The surface this nanobody covers is a stretch of β-strands and neighboring loops on a DUF2490 domain-containing protein from Rhodocytophaga. The strands mix hydrophobic and charged side chains, while the loops are polar. Nothing here is measured: both the structures and the effects on binding are computed.

Target sequence: MPHYYKVFNTFILSLLLCLCSQAYAQELWTGLTLRVKPFKRLTTEVEQQFRFDNGITSLATTFTEFGVGYDITKRFGIKAAYRNTNKTGSERVDNDKERFSIETSYDIGSDETRFVFSYRLRYQVARETTNRENVDRDDYIRNRFSLDYNLTKKVLPYAATEIFYKLNQNKEIRAYWLTLGLKSTISKNIGLNTFYRVELEQNVKYPKTNYIVGAMLTYRIKLQKKDSDDDSISSDQ

Starting nanobody, numbered sequentially along the chain: QVQLVESGGGLVQAGGSLRLSCAASGFTVSIFNMYWYRQAPGKEREWVAAIKPLSGKTEYADSVKGRFTISRDNAKNTVYLQMNSLKPEDTAVYYCYVFLFGDYWGQGTQVTVSA

Predicted complex (target, then binder):
Amino acid sequence: MPHYYKVFNTFILSLLLCLCSQAYAQELWTGLTLRVKPFKRLTTEVEQQFRFDNGITSLATTFTEFGVGYDITKRFGIKAAYRNTNKTGSERVDNDKERFSIETSYDIGSDETRFVFSYRLRYQVARETTNRENVDRDDYIRNRFSLDYNLTKKVLPYAATEIFYKLNQNKEIRAYWLTLGLKSTISKNIGLNTFYRVELEQNVKYPKTNYIVGAMLTYRIKLQKKDSDDDSISSDQ
Amino acid sequence: QVQLVESGGGLVQAGGSLRLSCAASGFTVSIFNMYWYRQAPGKEREWVAAIKPLSGKTEYADSVKGRFTISRDNAKNTVYLQMNSLKPEDTAVYYCYVFLFGDYWGQGTQVTVSA
Repeated sequence: MPHYYKVFNTFILSLLLCLCSQAYAQELWTGLTLRVKPFKRLTTEVEQQFRFDNGITSLATTFTEFGVGYDITKRFGIKAAYRNTNKTGSERVDNDKERFSIETSYDIGSDETRFVFSYRLRYQVARETTNRENVDRDDYIRNRFSLDYNLTKKVLPYAATEIFYKLNQNKEIRAYWLTLGLKSTISKNIGLNTFYRVELEQNVKYPKTNYIVGAMLTYRIKLQKKDSDDDSISSDQ
Repeated sequence: QVQLVESGGGLVQAGGSLRLSCAASGFTVSIFNMYWYRQAPGKEREWVAAIKPLSGKTEYADSVKGRFTISRDNAKNTVYLQMNSLKPEDTAVYYCYVFLFGDYWGQGTQVTVSA
């Protein structure tokens, strides 16, 4: 491993830790994913996520997501998912949200390089289940770009950006996500993704900047003997 | 093809009961939210009841709480609405609904409650 890459990645990891220690995160996102590969190219997932807001003092959102992914090639895959989201603080179903998504992903890099560039295109449609009639659907095209570095076999720092393009009404960019994170292999079956994310709202009346820390645990069940971390970055959105 | 077919509507006296059925095909009712809506003459369509996936937790509009019960039979892929203590205000076309990458409505079944 080249010495200057170790120094650079130590610097990046230090900046991430420094930002987290100095910034007050407004939100905490945490969750668990069960990932099963019944066949070499097929992945099924169930995720449960909890999102705390208000300075990480109150549970604001929970969701359950089911996903099915297929590796068309080593570098190209597709995934479809269904998410049922519950907003806390209401006893009525009318605060719930349903979401369907389909996405394609490309990874550019090789086993010979330490860098992997990833692109994910996601189309999603969502509906609130409230009895407030005329509430617009939240339909988006999402473009995510990420750069991952294989620092060690068990530690993979990454940076990502995502652009949210709303399809309804004005057809405009509504948010950017900027993420610095660390994917860690805890054991052969357990992965951990920790990150700091900034959400920049766009084209709304009072745009906010949201600061988010996240910790996502993945449990992997492989019916084939393949010891690889999940290269999909979509597990947290 | 996703399809929802309602049945069980009809004319009933106030205080009576009806059970509506929604036979679904093209998807599995137990893994998605399933809903009943209704539309009275001259009014907007309004939500009535929902049943959540897997757990089967139910929710109701305030106007029907304690009188209506939503349920499902996973083996028959069917959702039900048991309507008790019916009132003339419950007169409406009742619709089964699911959101699956789009909105899917049944054709509706008429419920008429006479005074």

At the start, the binder's CDR3 residues F99 and F101 rest on a patch around target F100 and V125. Binder N33 and Y35 hydrogen-bond to target E98, and binder K52 pairs with target D96. Each round makes swaps in the baseline, the best design so far.

## Round 1: Trading isomers

What happens with I31L in CDR1 and L100I in CDR3? Predicted affinity rises, and both enter the baseline. Binder position 31 makes no lasting contact either way, and position 100 still only grazes target F100. Binder Y35 gains a hydrogen bond to target R127, so the benefit may be indirect.

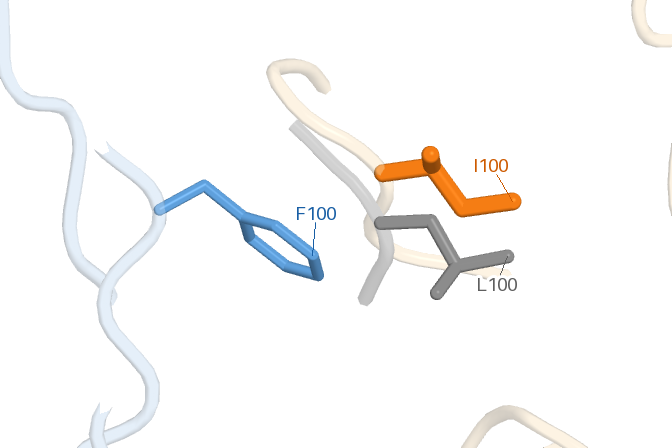
L100I beside target F100, with the old side chain gray, the new one orange and the target blue. Dashes in these pictures mark polar contacts in a single prediction; the text follows the consensus of the predictions, so the two can differ.

## Round 2: A more polar CDR3

How do F99N, F101Y and G102E fare? They are strongly disfavored by the calculation, which cannot place the binder reliably. Binder F99 had spanned target E98, F100, V125, A126, R127 and R137. A small, polar asparagine probably cannot fill that space, though the other swaps may contribute.

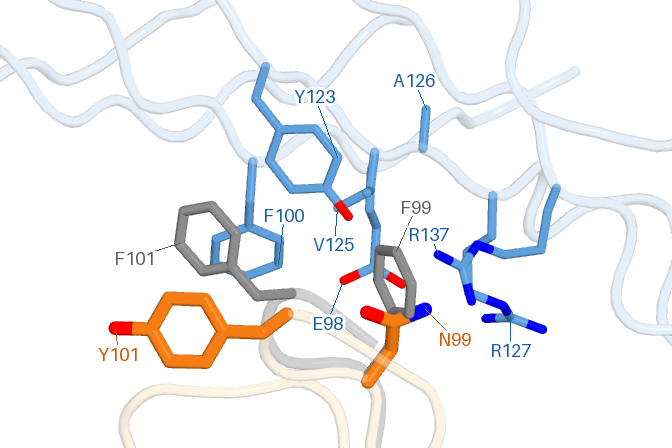
F99N and F101Y overlaid on the earlier pose, near target F100, V125 and R127.

## Round 3: Histidine, leucine and methionine

What about N33H, F99L and F101M? This is a poorer predicted binder, and it docks differently. H33 hydrogen-bonds to target D96 instead of E98, L99 lacks the old ring's contacts with target F100 and V125, and M101 lies against target Y82 and F100. Hydrophobic character alone may not replace flat rings.

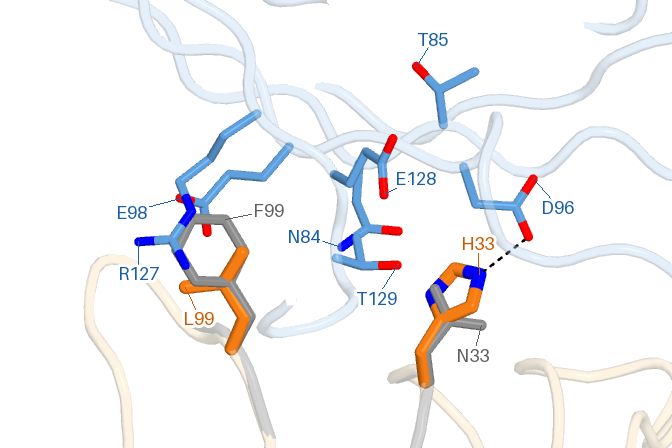
F99L and N33H near target D96, E98 and R127, with the old binder overlaid on the new pose.

## Round 4: Aromatic to aliphatic

Do F32L, Y35I and Y97I make a difference? Predicted affinity is essentially unchanged, so the baseline stays. The tyrosines' hydrogen bonds to target E98 and R127 vanish, as does binder D103's salt bridge. New packing may compensate, as binder L32 reaches target Y82 and binder F101 reaches target Y123.

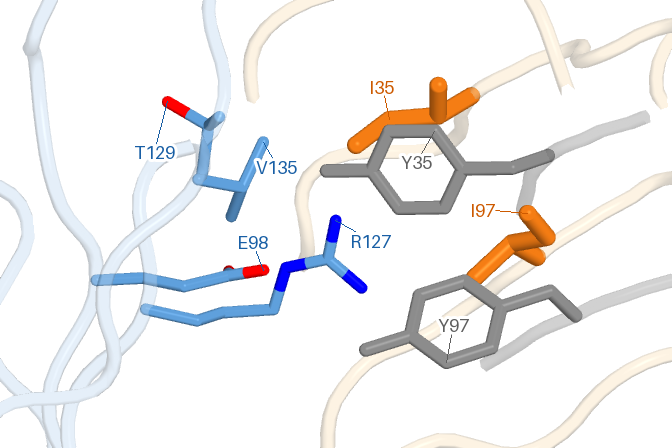
Y35I and Y97I with target E98, R127, T129 and V135.

## Round 5: A pair of arginines

What do N33R and I100R do? They are predicted to diminish binding sharply, leaving no dependable docking arrangement. Binder N33 had bonded to target E98, and binder I100 had brushed target F100. Despite the acidic residues nearby, arginine may be too bulky at the first site or too polar at the second.

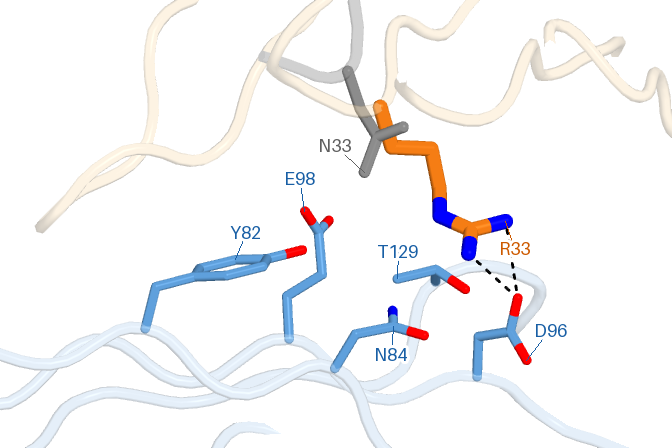
N33R among target D96, E98 and T129.

## Round 6: A side chain for glycine

How does G102L in CDR3 do alone? It is favored by the calculation and joins the baseline. The glycine had skimmed target R137, while the leucine makes no consistent contact. Its effect may be to reshape the loop: binder F101 now lies against target Y123 and V125, and binder D103 forms a salt bridge to target R127, which loses its hydrogen bonds to binder Y35, Y37 and Y97.

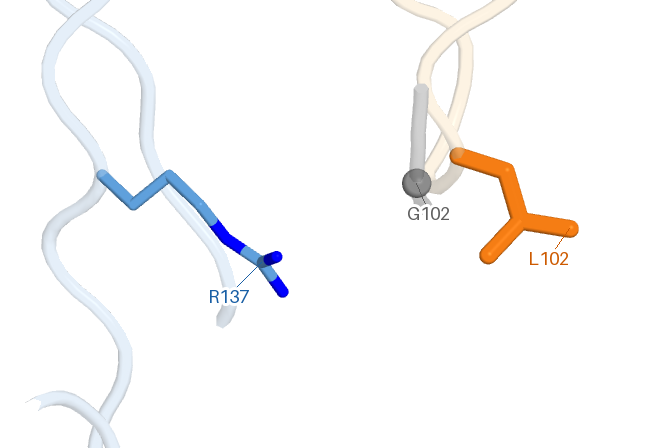
G102L next to target R137.

## Round 7: Removing a hydroxyl

What follows from Y97F, at the base of CDR3? Predicted affinity falls. The ring moves from target V135 to R127, and binder D103 loses its salt bridge to that arginine. Binder E59 also approaches the like-charged target D96. In this setting, those electrostatic costs seem to outweigh a regained hydrogen bond from binder Y37.

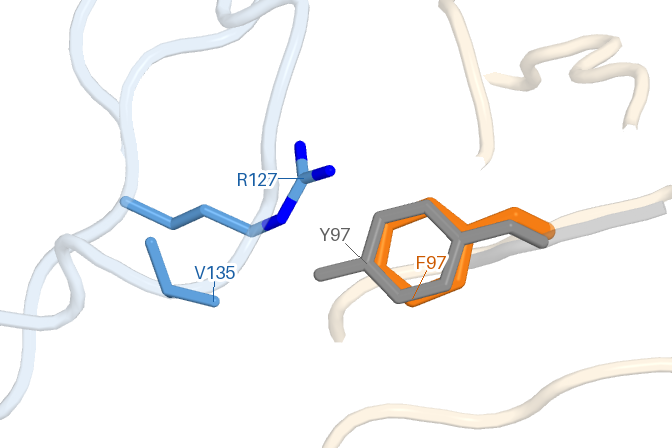
Y97F with target R127 and V135.

## Round 8: Adding a CDR1 charge

And if S30R accompanies Y97F? The result is a much poorer predicted binder. F97 again trades target V135 for R127. Comparison with round 7 points to S30R for the extra loss, but position 30 makes no stable contact before or after, so the contacts do not explain it.

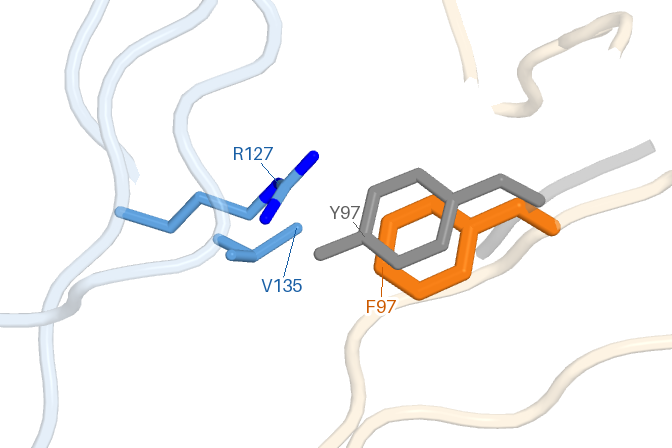
Y97F alongside target R127 and V135.

## Round 9: Across CDR1 and CDR2

Where do N33K, Y35A and S55T lead? Together they are predicted to boost binding, and they become the baseline. K33 gives up the hydrogen bond to target E98 but forms a salt bridge with target D96 and a hydrogen bond to T129, a plausible fit for this acidic area. A35 drops the tyrosine's contacts, and position 55 stays out of the interface.

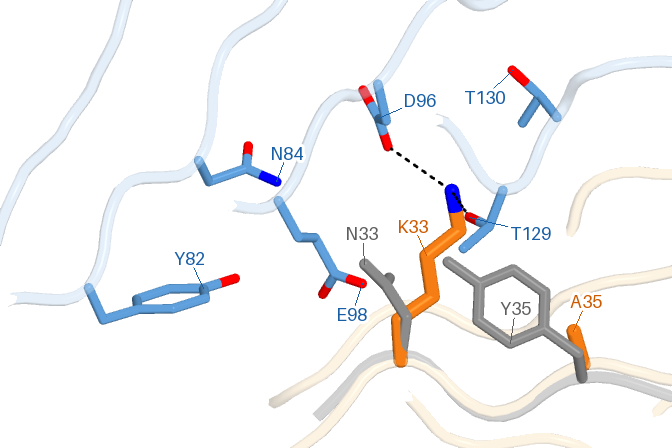
N33K and Y35A near target D96, E98 and T129.

## Round 10: Positions 30, 32 and 97

How does this baseline take S30R, F32L and Y97F? Predicted affinity falls steeply. Binder position 97 keeps target T129 but loses V135, position 32 still only brushes target F100, and R30 finds no steady partner. These small changes do not account for so large a drop.

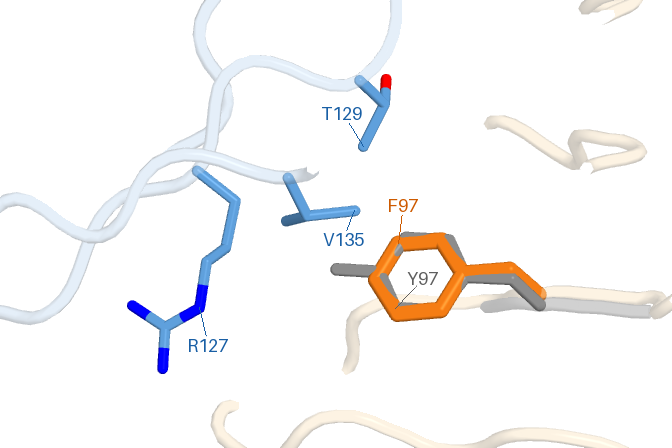
Y97F with target R127, T129 and V135.

## Round 11: Recombining earlier residues

What comes of S30R, K33N, T55S and Y97F? This is a better predicted binder, and all four are kept. N33 hydrogen-bonds to the backbone of target T129, and F97 leans on target R127. The target's loop is engaged in a new way: its N131 bonds to binder Y37, while its R132 meets binder W47 and forms a salt bridge with binder E59.

This design differs from the round 8 variant only by Y35A. The small alanine therefore makes the difference in this background, perhaps by giving the loop room to settle.

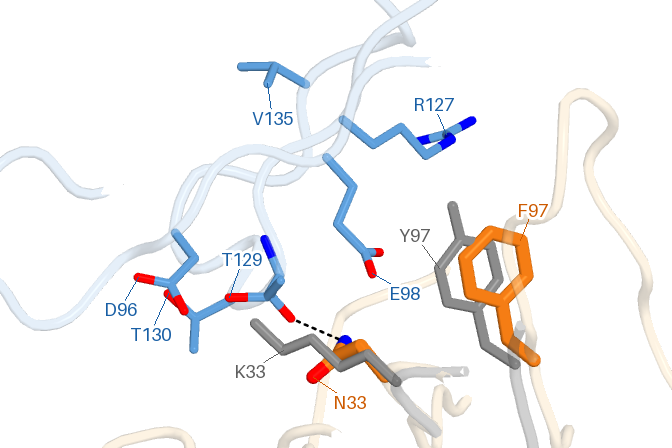
K33N and Y97F near target D96, R127 and T129.

## Round 12: Moving rings and charges

What is the effect of K57W, F99Y and F101E? They are heavily disfavored by the calculation, and no convincing complex emerges. K57W removes the charge that paired with target D94. F101E puts an acid where a ring had met target F100, I102 and Y123, probably a costly place to bury one.

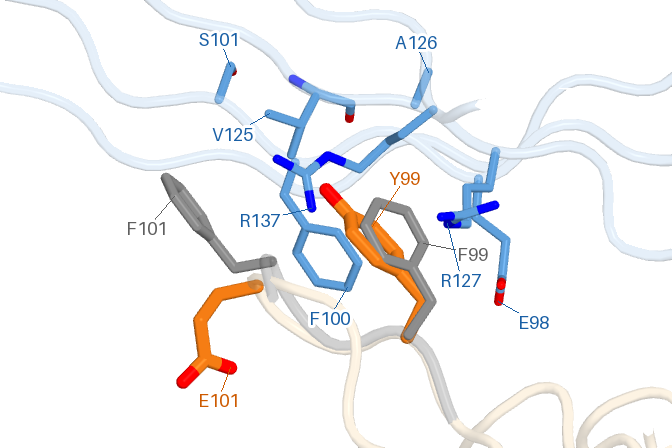
F99Y and F101E overlaid on the earlier pose, near target E98, F100 and V125.

## Round 13: Three hydroxyls

How about F32Y, N33T and K57Y? Predicted affinity drops a long way, and the binder shifts position. T33 bonds to target D96 in place of the T129 backbone, while Y32 grazes target N86. Y57 rests on target E91 and R92, without the lysine's salt bridge to D94. The lost polar links may have helped orient the binder.

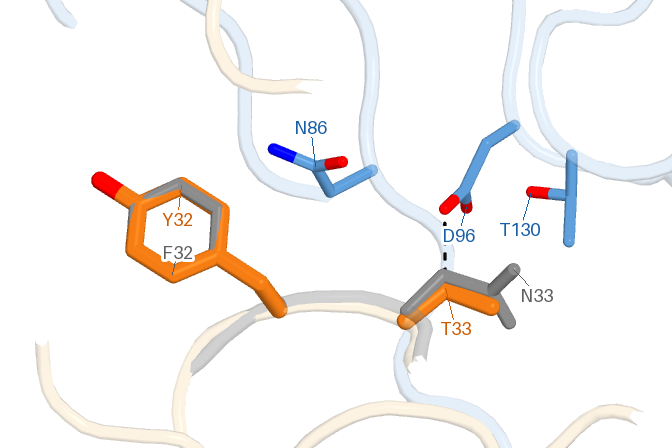
N33T and F32Y near target N86, D96 and T130, with the old binder overlaid on the new pose.

## Round 14: Threonine at 100

What does I100T do by itself? It is predicted to diminish binding severely, and the binder's placement becomes uncertain. In the baseline, binder I100 sits against the ring of target F100. Threonine keeps the branching but is smaller and polar, which suggests that this contact needs hydrophobic bulk.

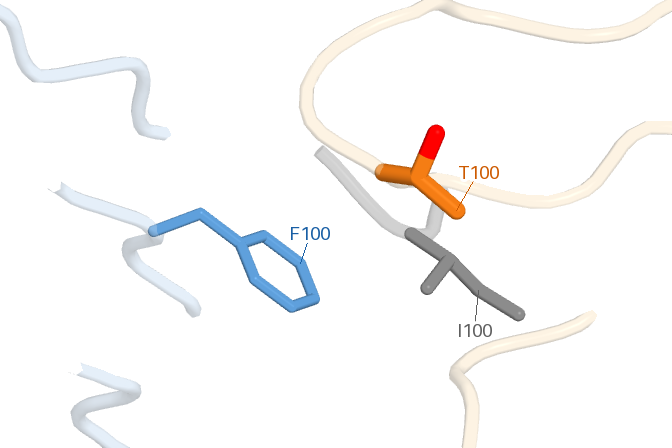
I100T beside target F100.

## Round 15: Methionine at 100

And I100M? Predicted affinity falls, though less than with threonine. Methionine makes only glancing contact with target F100, and a new backbone hydrogen bond between binder F101 and target R137 does not make up the loss. Isoleucine's stiffer, branched shape seems to matter along with its hydrophobicity.

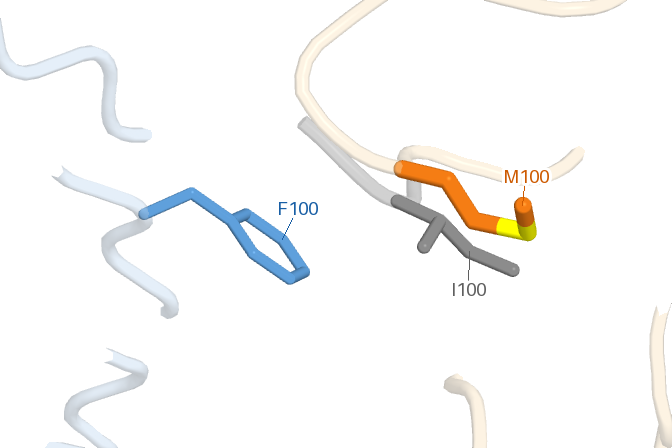
I100M beside target F100.

## Round 16: CDR3 rings and position 50

How do A50L, F97Y, F99Q and F101L work together? They make a far poorer predicted binder with no well-defined docking. Losing the rings that covered the target strands around F100, Y123 and V125 is a likely cause. Leucine at binder position 50 could also crowd target T129, which the alanine just reached.

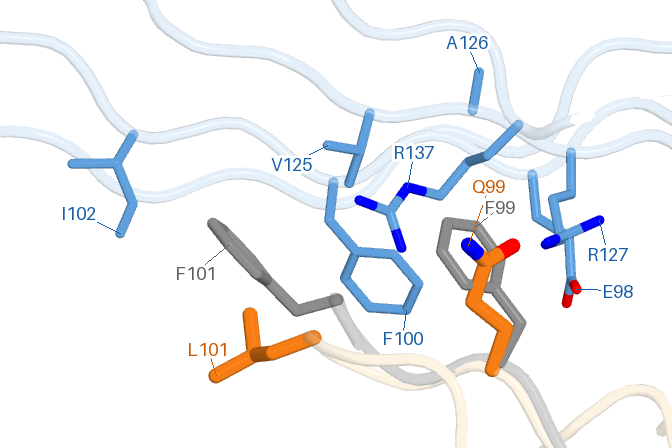
F99Q and F101L overlaid on the earlier pose, near target F100, I102 and V125.

## Round 17: All three CDRs

What happens with L31I, K52N, I100L and F101L? The set is strongly disfavored by the calculation, which finds no trustworthy arrangement. K52N removes the charge facing target D96, and the CDR3 swaps alter side chains that lay against target F100. Either could be responsible, and keeping binder F99 is not enough to prevent the loss.

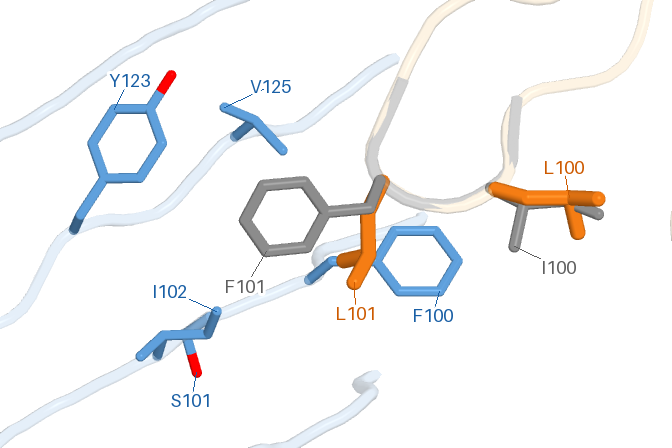
F101L and I100L overlaid on the earlier pose, near target F100, I102 and Y123.

## What this target wants

The best design is the one from round 11, a far better predicted binder than the start. It carries S30R, I31L, Y35A, Y97F, L100I and G102L.

Final sequence: QVQLVESGGGLVQAGGSLRLSCAASGFTVRLFNMAWYRQAPGKEREWVAAIKPLSGKTEYADSVKGRFTISRDNAKNTVYLQMNSLKPEDTAVYYCFVFIFLDYWGQGTQVTVSA

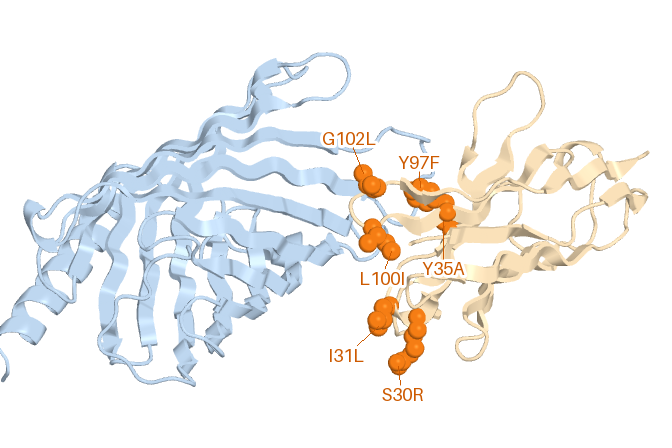
The final complex, with the target pale blue, the binder pale orange and side chains that differ from the start as orange spheres.

The predictions favor a hydrophobic CDR3 over the target strands, with binder F99, I100 and F101 gathered around target F100. Isoleucine beats both methionine and threonine in single swaps. Every variant that replaces F101, with or without F99, fares worse, although neither ring is tested alone.

Around that core, the modelled interface favors complementary charges. Binder K52 and K57 face target D96 and D94, binder E59 faces target R132, and binder D103 pairs with target R127 and R137. Binder N33, Y37 and W47 hold the target loop from T129 to N134 through hydrogen bonds and aromatic packing.

The calculations argue against making the CDR3 core polar, and against combinations that strip out the CDR2 lysines. They also show how much context matters: L102 helps without a steady contact of its own, and R30 with F97 is favored only in the design that also has N33 and a small A35.